# Designing a minibinder against a calponin-homology domain protein

The target is a calponin-homology (CH) domain-containing protein from Amniota.

Target sequence: QGGARWLIPLVTWVKTFGQFGSGSQDNLTMYMDLGDCIFLNQIMLQIDPRPTNQRINKHVNNDVNLCIQNLTILVRNIKTYYQEVLQQLIVMNLPNVLMIVREPLSGKSMEEIRKVLLLVMGCAV

Starting binder sequence: GLSRRGRRRARIAAHRFNLRLARRILREFLIDLPEAQRRAARALRGPASPEEREWIHHETVIRQSVADMRIIIAKIERKLRALQ

All structures and binding effects described here come from computational prediction rather than measurement.

## Step 1: H58R

What does H58R, in the binder's second helix, do to the starting design?

It is predicted to strengthen binding. The binder's His58 rests against the target's Glu111 and forms a hydrogen bond with it, whereas Arg58 forms a salt bridge. Elsewhere, binder Asn18 and Ile71 gain contacts with target Val125 and Gln88, respectively, while binder Ile72 leaves target Met121. Arginine suits an acidic neighbour, but the benefit may also come from these wider adjustments. The H58R design becomes the current lead.

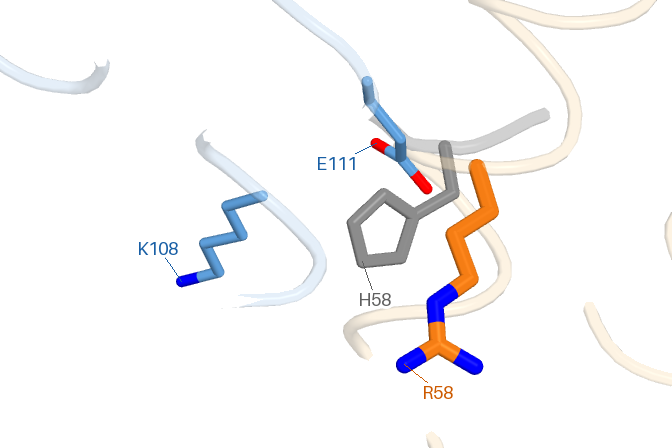
H58R, with the old side chain in gray, the new one in orange, and target Lys108 and Glu111 in blue. Each close-up shows one of several predicted models, with close polar atoms joined by dashes; only those that persist from model to model count as bonds in the text.

## Step 2: I76P

How does the current lead respond to I76P, late in the second helix?

Predicted binding is much weaker. Like the isoleucine, Pro76 touches the target's Val125, and the binder even gains contacts with target Trp6 and Leu118. The likely cost lies in the backbone: proline lacks the amide hydrogen that helical hydrogen bonding requires and tends to bend a helix. Ile76 stays.

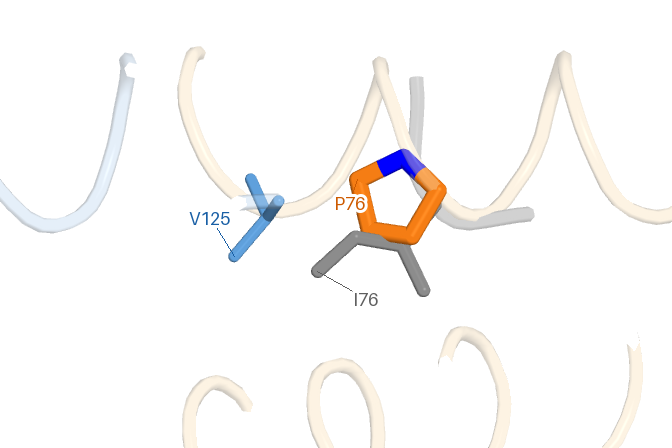
I76P on the binder, beside target Val125.

## Step 3: M69A

What follows when M69A shortens a side chain in the second helix?

The design ranks far worse than the current lead. Ala69 keeps the methionine's contact with target Leu118, a residue that binder Ile72 now reaches and binder Phe29 no longer does. A lone methyl group probably fills this hydrophobic region less well than methionine's long, flexible chain. Met69 is retained.

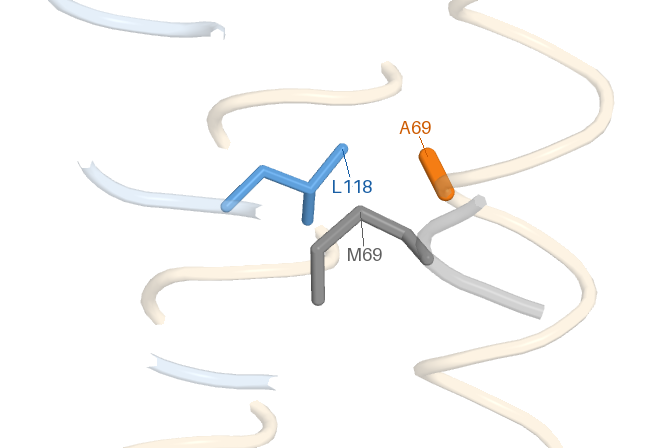
M69A, shown with the target's Leu118.

## Step 4: A67K

A67K puts a long, charged side chain on the second helix. What is the result?

The predicted effect is strongly negative. Binder Ala67 sits against target Val91, but Lys67 finds no lasting partner. Despite some new packing elsewhere, binder Gln64 and Asp68 lose their hydrogen bonds to the target backbone at Asn93 and Val91, and binder Asn18 leaves target Val125. Lysine may be too large or too polar to lie against the loop carrying Val91. The current lead keeps Ala67.

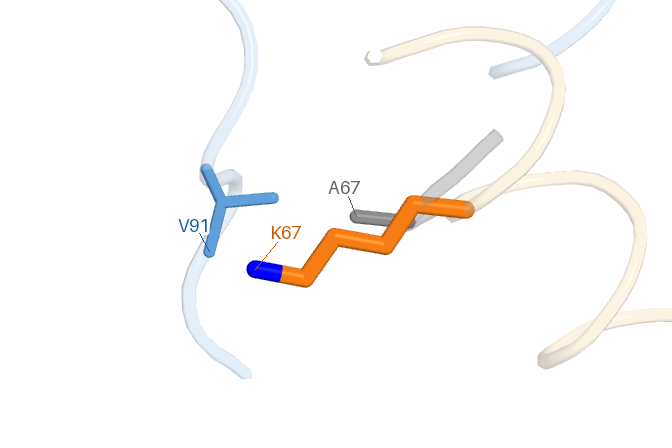
A67K and the nearby target residue Val91.

## Step 5: E54Q

Does exchanging an acid for its amide, with E54Q in the second helix, make a difference?

Yes, it is predicted to weaken binding. Binder Glu54 lies against target Lys108 and forms a salt bridge with it, while Gln54 preserves only the packing. Removing the charge should also ease repulsion from the target's nearby Glu111, but in this design the salt bridge appears to be worth more. The substitution is dropped.

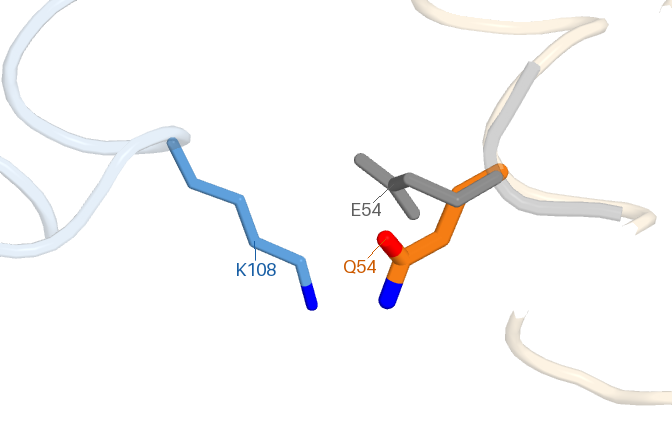
E54Q, drawn with Lys108 of the target.

## Step 6: E28I

How does E28I, in the binder's first helix, fare?

It ranks far worse. Binder Glu28 touches target Arg5 and Trp6 and pairs its charge with Arg5. Ile28 touches both but cannot form the salt bridge. Packing also shifts elsewhere, with gains as well as losses, including the loss of binder Ile25's contact with target Met121. The simplest reading is that Arg5 favors an acidic partner over a hydrophobic one. Glu28 remains.

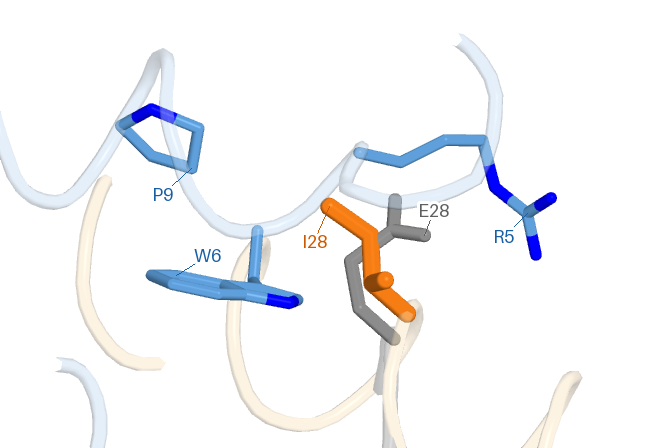
E28I with target Arg5, Trp6 and Pro9.

## Step 7: I31L

What happens when I31L swaps a first-helix side chain for its isomer?

Predicted binding is weaker. Binder Ile31 only grazes target Arg5, and Leu31 has no consistent contact with the target. So small a difference in contacts does not readily explain the result. The current lead keeps Ile31.

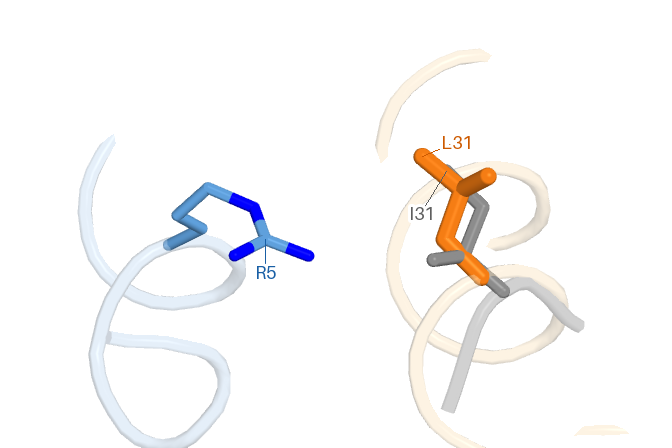
I31L near the target's Arg5.

## Step 8: V61S

V61S replaces a hydrophobic residue in the second helix with a small polar one. How does the design compare?

Predicted binding is much stronger. Binder Val61 makes only glancing contact with target Glu111, Arg114 and Lys115, whereas Ser61 forms a hydrogen bond with Arg114. Binder Ser65 also bonds to that arginine, and binder Phe29 and Met69 gain contacts with target Trp6 and Met121, respectively, although binder Asn18 and Gln64 lose some packing. A hydroxyl probably suits this charged patch better than valine's methyl groups do. V61S joins H58R in the current lead.

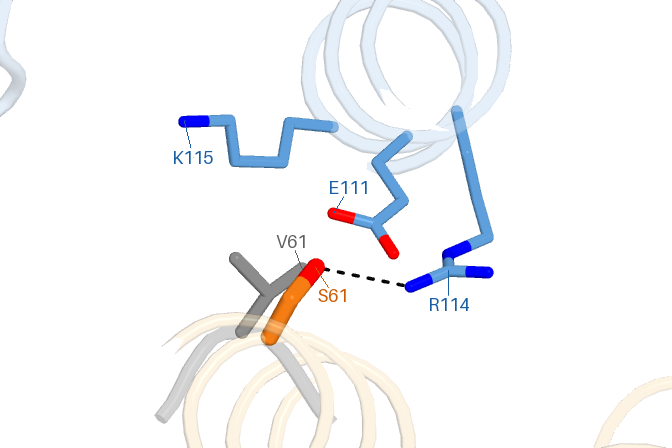
V61S among target Glu111, Arg114 and Lys115.

## Step 9: R24L

What is the effect of removing a positive charge from the first helix with R24L?

The design ranks about the same. Binder Leu24 lies against target Pro9 as Arg24 does, suggesting that this contact uses the arginine's hydrocarbon stretch rather than its charge. Binder Lys75 loses a hydrogen bond to the backbone of target Val125 without evident cost. The substitution is not carried forward.

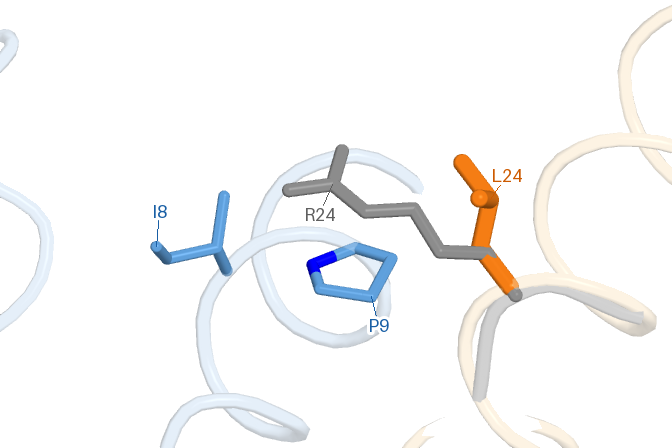
R24L alongside target Ile8 and Pro9.

## Step 10: D68H

What comes of D68H, which introduces a ring into the second helix?

The predicted effect is positive. Binder Asp68 merely brushes target Leu118. His68 nestles against target Tyr82, Met92, Leu118 and Leu119 and forms a hydrogen bond to the Leu118 backbone. Histidine plausibly fits because it offers both a flat packing surface and a polar nitrogen, without placing a negative charge among largely nonpolar residues.

Nearby, binder Gln64 and Ile71 gain contacts along the target loop from Val91 to Asn93. The losses, apparently outweighed, include binder Ser65's bond to target Arg114 and binder Met69's contact with target Leu118. D68H is added to the current lead.

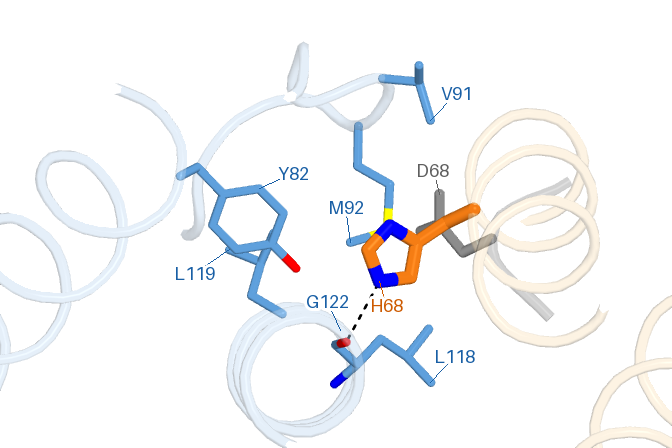
D68H with target Tyr82, Val91, Met92, Leu118, Leu119 and Gly122.

## Step 11: I76V

How does trimming a carbon from the second helix with I76V affect the design?

Predicted binding is essentially unchanged. Binder Val76 keeps the isoleucine's contact with target Val125. Binder Lys75 moves its hydrogen bond from the backbone of target Gly122 to that of Val125, and binder Met69 leaves target Met121. Tolerance of valine supports the idea that proline's penalty comes from its backbone rather than its smaller size. Ile76 stays.

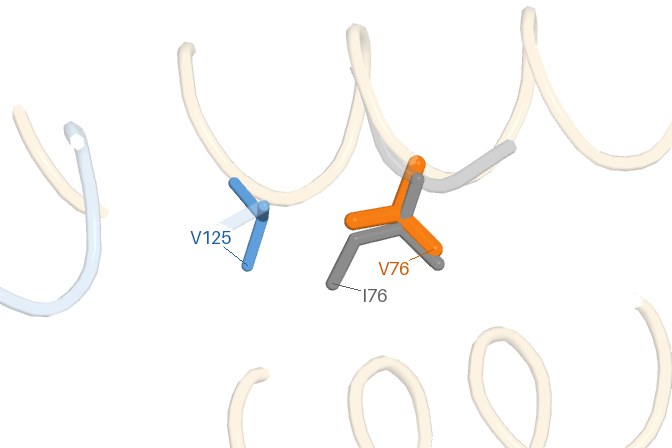
I76V next to Val125 of the target.

## Step 12: E54L

Where does E54L, which makes this second-helix position hydrophobic, leave the design?

It ranks roughly level with the current lead. Both Glu54 and Leu54 of the binder rest against target Lys108. Unlike the design used for E54Q, the current lead has no salt bridge between these positions, which may explain why losing the charge now costs so little. Glu54 is kept.

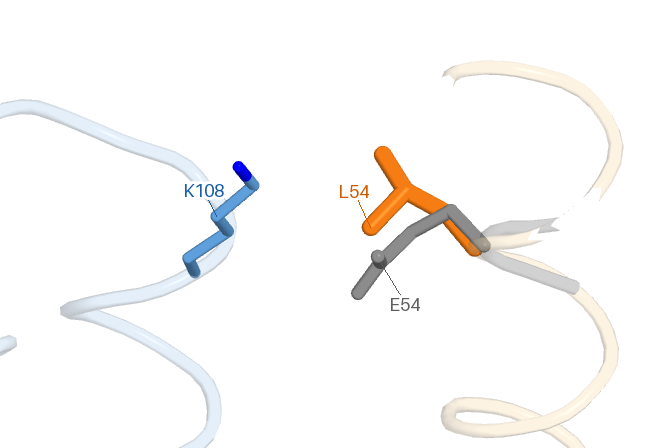
E54L, shown with target Lys108.

## Step 13: R24Q

Does a neutral, polar residue in the first helix, introduced by R24Q, alter the prediction?

The predicted effect is negligible. Binder Gln24 maintains the contact that Arg24 makes with target Pro9, probably through the methylene groups that both side chains have. The current lead is unchanged.

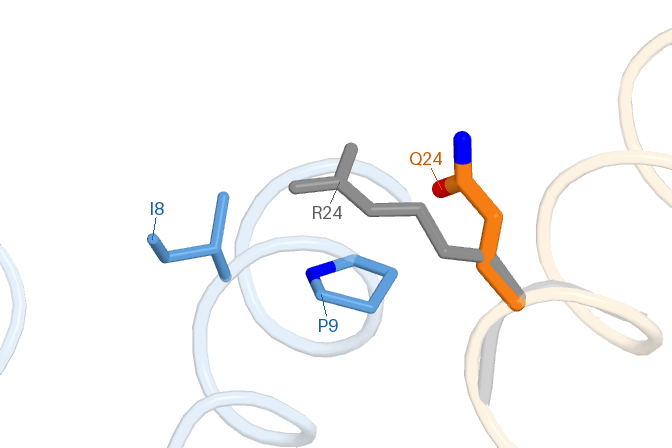
R24Q with the target's Ile8 and Pro9.

## Step 14: I71L

I71L moves the branch point of a second-helix side chain. What follows?

Predicted binding stays about the same. Binder Leu71 meets target Val91 as Ile71 does, so this loop contact seems undemanding about exact shape. The substitution is not adopted.

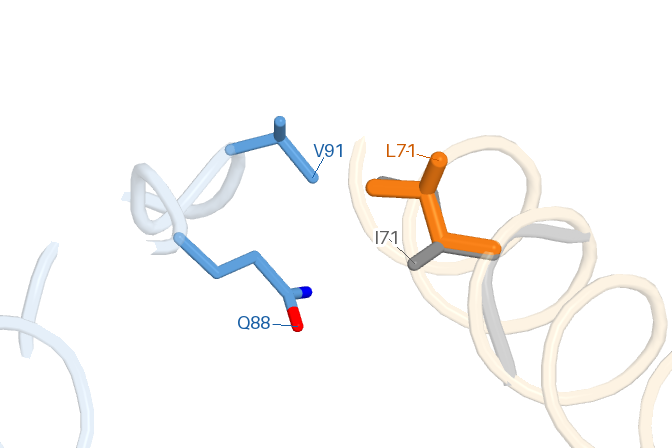
I71L beside target Gln88 and Val91.

## Step 15: R58S

What happens when R58S puts serine in place of the second-helix arginine introduced earlier?

The ranking hardly moves. Binder Arg58 lies against target Glu111 and forms a salt bridge with it, and Ser58 replaces these with a hydrogen bond. A positive charge therefore seems dispensable, at least alongside Ser61 and His68. Since the original histidine also bonds to Glu111, these contacts alone do not explain why arginine outranks it yet ties with serine. Arg58 remains.

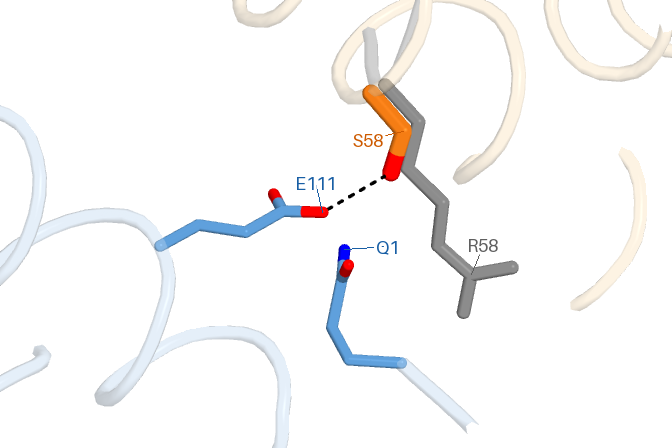
R58S, drawn with target Gln1 and Glu111.

## Step 16: R24M

How does R24M, with its flexible nonpolar side chain in the first helix, compare?

It makes no appreciable difference to predicted binding. Binder Met24 takes over the arginine's contact with target Pro9. Arginine, leucine, glutamine and methionine all seem to supply enough surface here. The current lead retains Arg24.

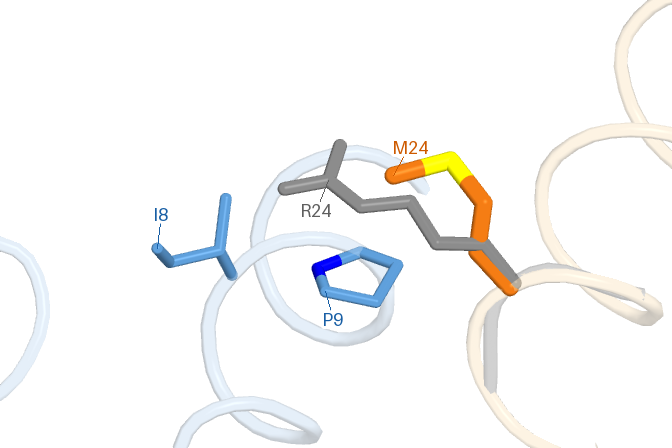
R24M near Ile8 and Pro9 of the target.

## Step 17: K79Y

What does K79Y do near the end of the second helix?

The predicted effect is neutral. Binder Lys79 donates a hydrogen bond to the backbone of target Val125, while Tyr79 only skims that residue. A bond at the very end of the target chain may be too exposed to water to contribute much. Lys79 is kept.

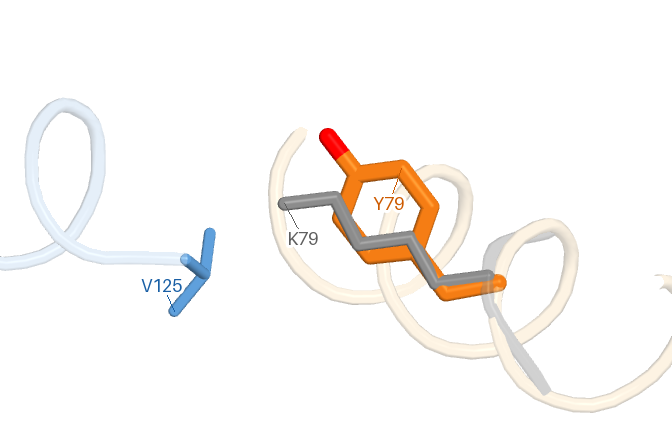
K79Y and the target's Val125.

## Step 18: I71S

How does the design fare when I71S makes a second-helix residue small and polar?

It ranks about level with the current lead. Binder Ile71 touches target Val91, whereas Ser71 makes no persistent target contact. Binder Lys75 also switches its hydrogen bond from the backbone of target Gly122 to that of Val125. Together with I71L, this suggests that packing at position 71 adds little. Ile71 stays.

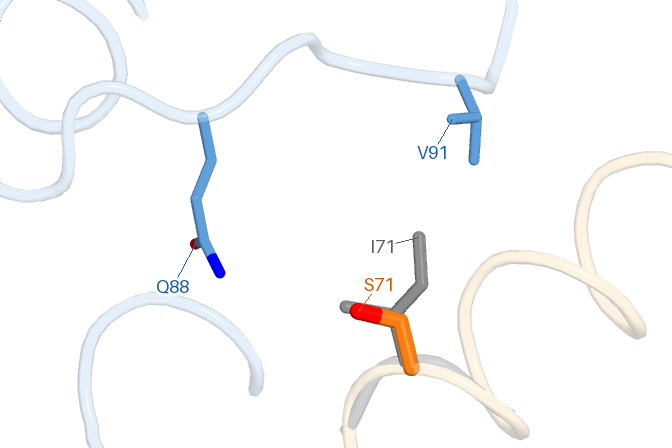
I71S with target Gln88 and Val91.

## The final design

The best design overall carries H58R, V61S and D68H. It ranks far better than the starting binder, and its interface is predicted with confidence.

Final binder sequence: GLSRRGRRRARIAAHRFNLRLARRILREFLIDLPEAQRRAARALRGPASPEEREWIHRETSIRQSVAHMRIIIAKIERKLRALQ

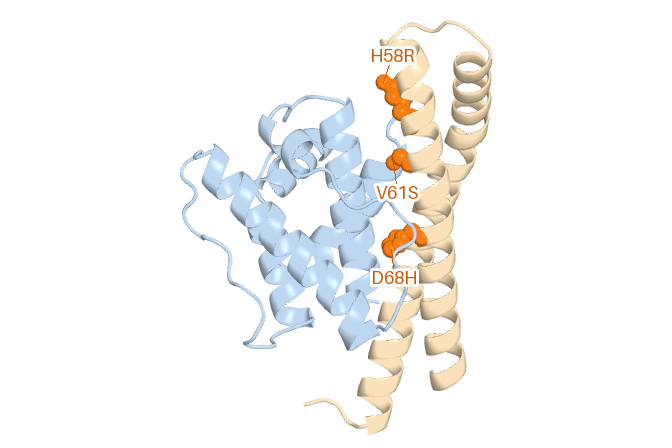
The final complex, with the target in pale blue, the binder in pale orange, and the side chains changed by H58R, V61S and D68H as orange spheres.

## What this target wants from a binder

The predictions favor two helices that cover the target's hydrophobic surface and offer polar partners to the charges around it. On the first helix, binder Phe17, Leu21, Ile25 and Phe29 cover a patch that includes target Trp6, Pro9, Leu10, Trp13, Thr16, Leu118 and Met121, although no step tests these positions. Beside them, an acid is favored at binder position 28, opposite target Arg5.

On the second helix, the predictions favor a small hydrogen-bonding residue at 61, facing target Arg114, and histidine at 68, against target Tyr82, Met92, Leu118 and Leu119. They prefer a small residue at 67 and a long hydrophobic one at 69. At 76, either isoleucine or valine serves against target Val125. At 58, arginine or serine can partner target Glu111 in the final design. Binder positions 24, 71 and 79 accept every replacement tried.

The changes to avoid, according to the predictions, are proline at 76, lysine at 67, alanine at 69, isoleucine at 28 and, for less clear reasons, leucine at 31. The acid at binder position 54 appears worth keeping when it forms a salt bridge with target Lys108.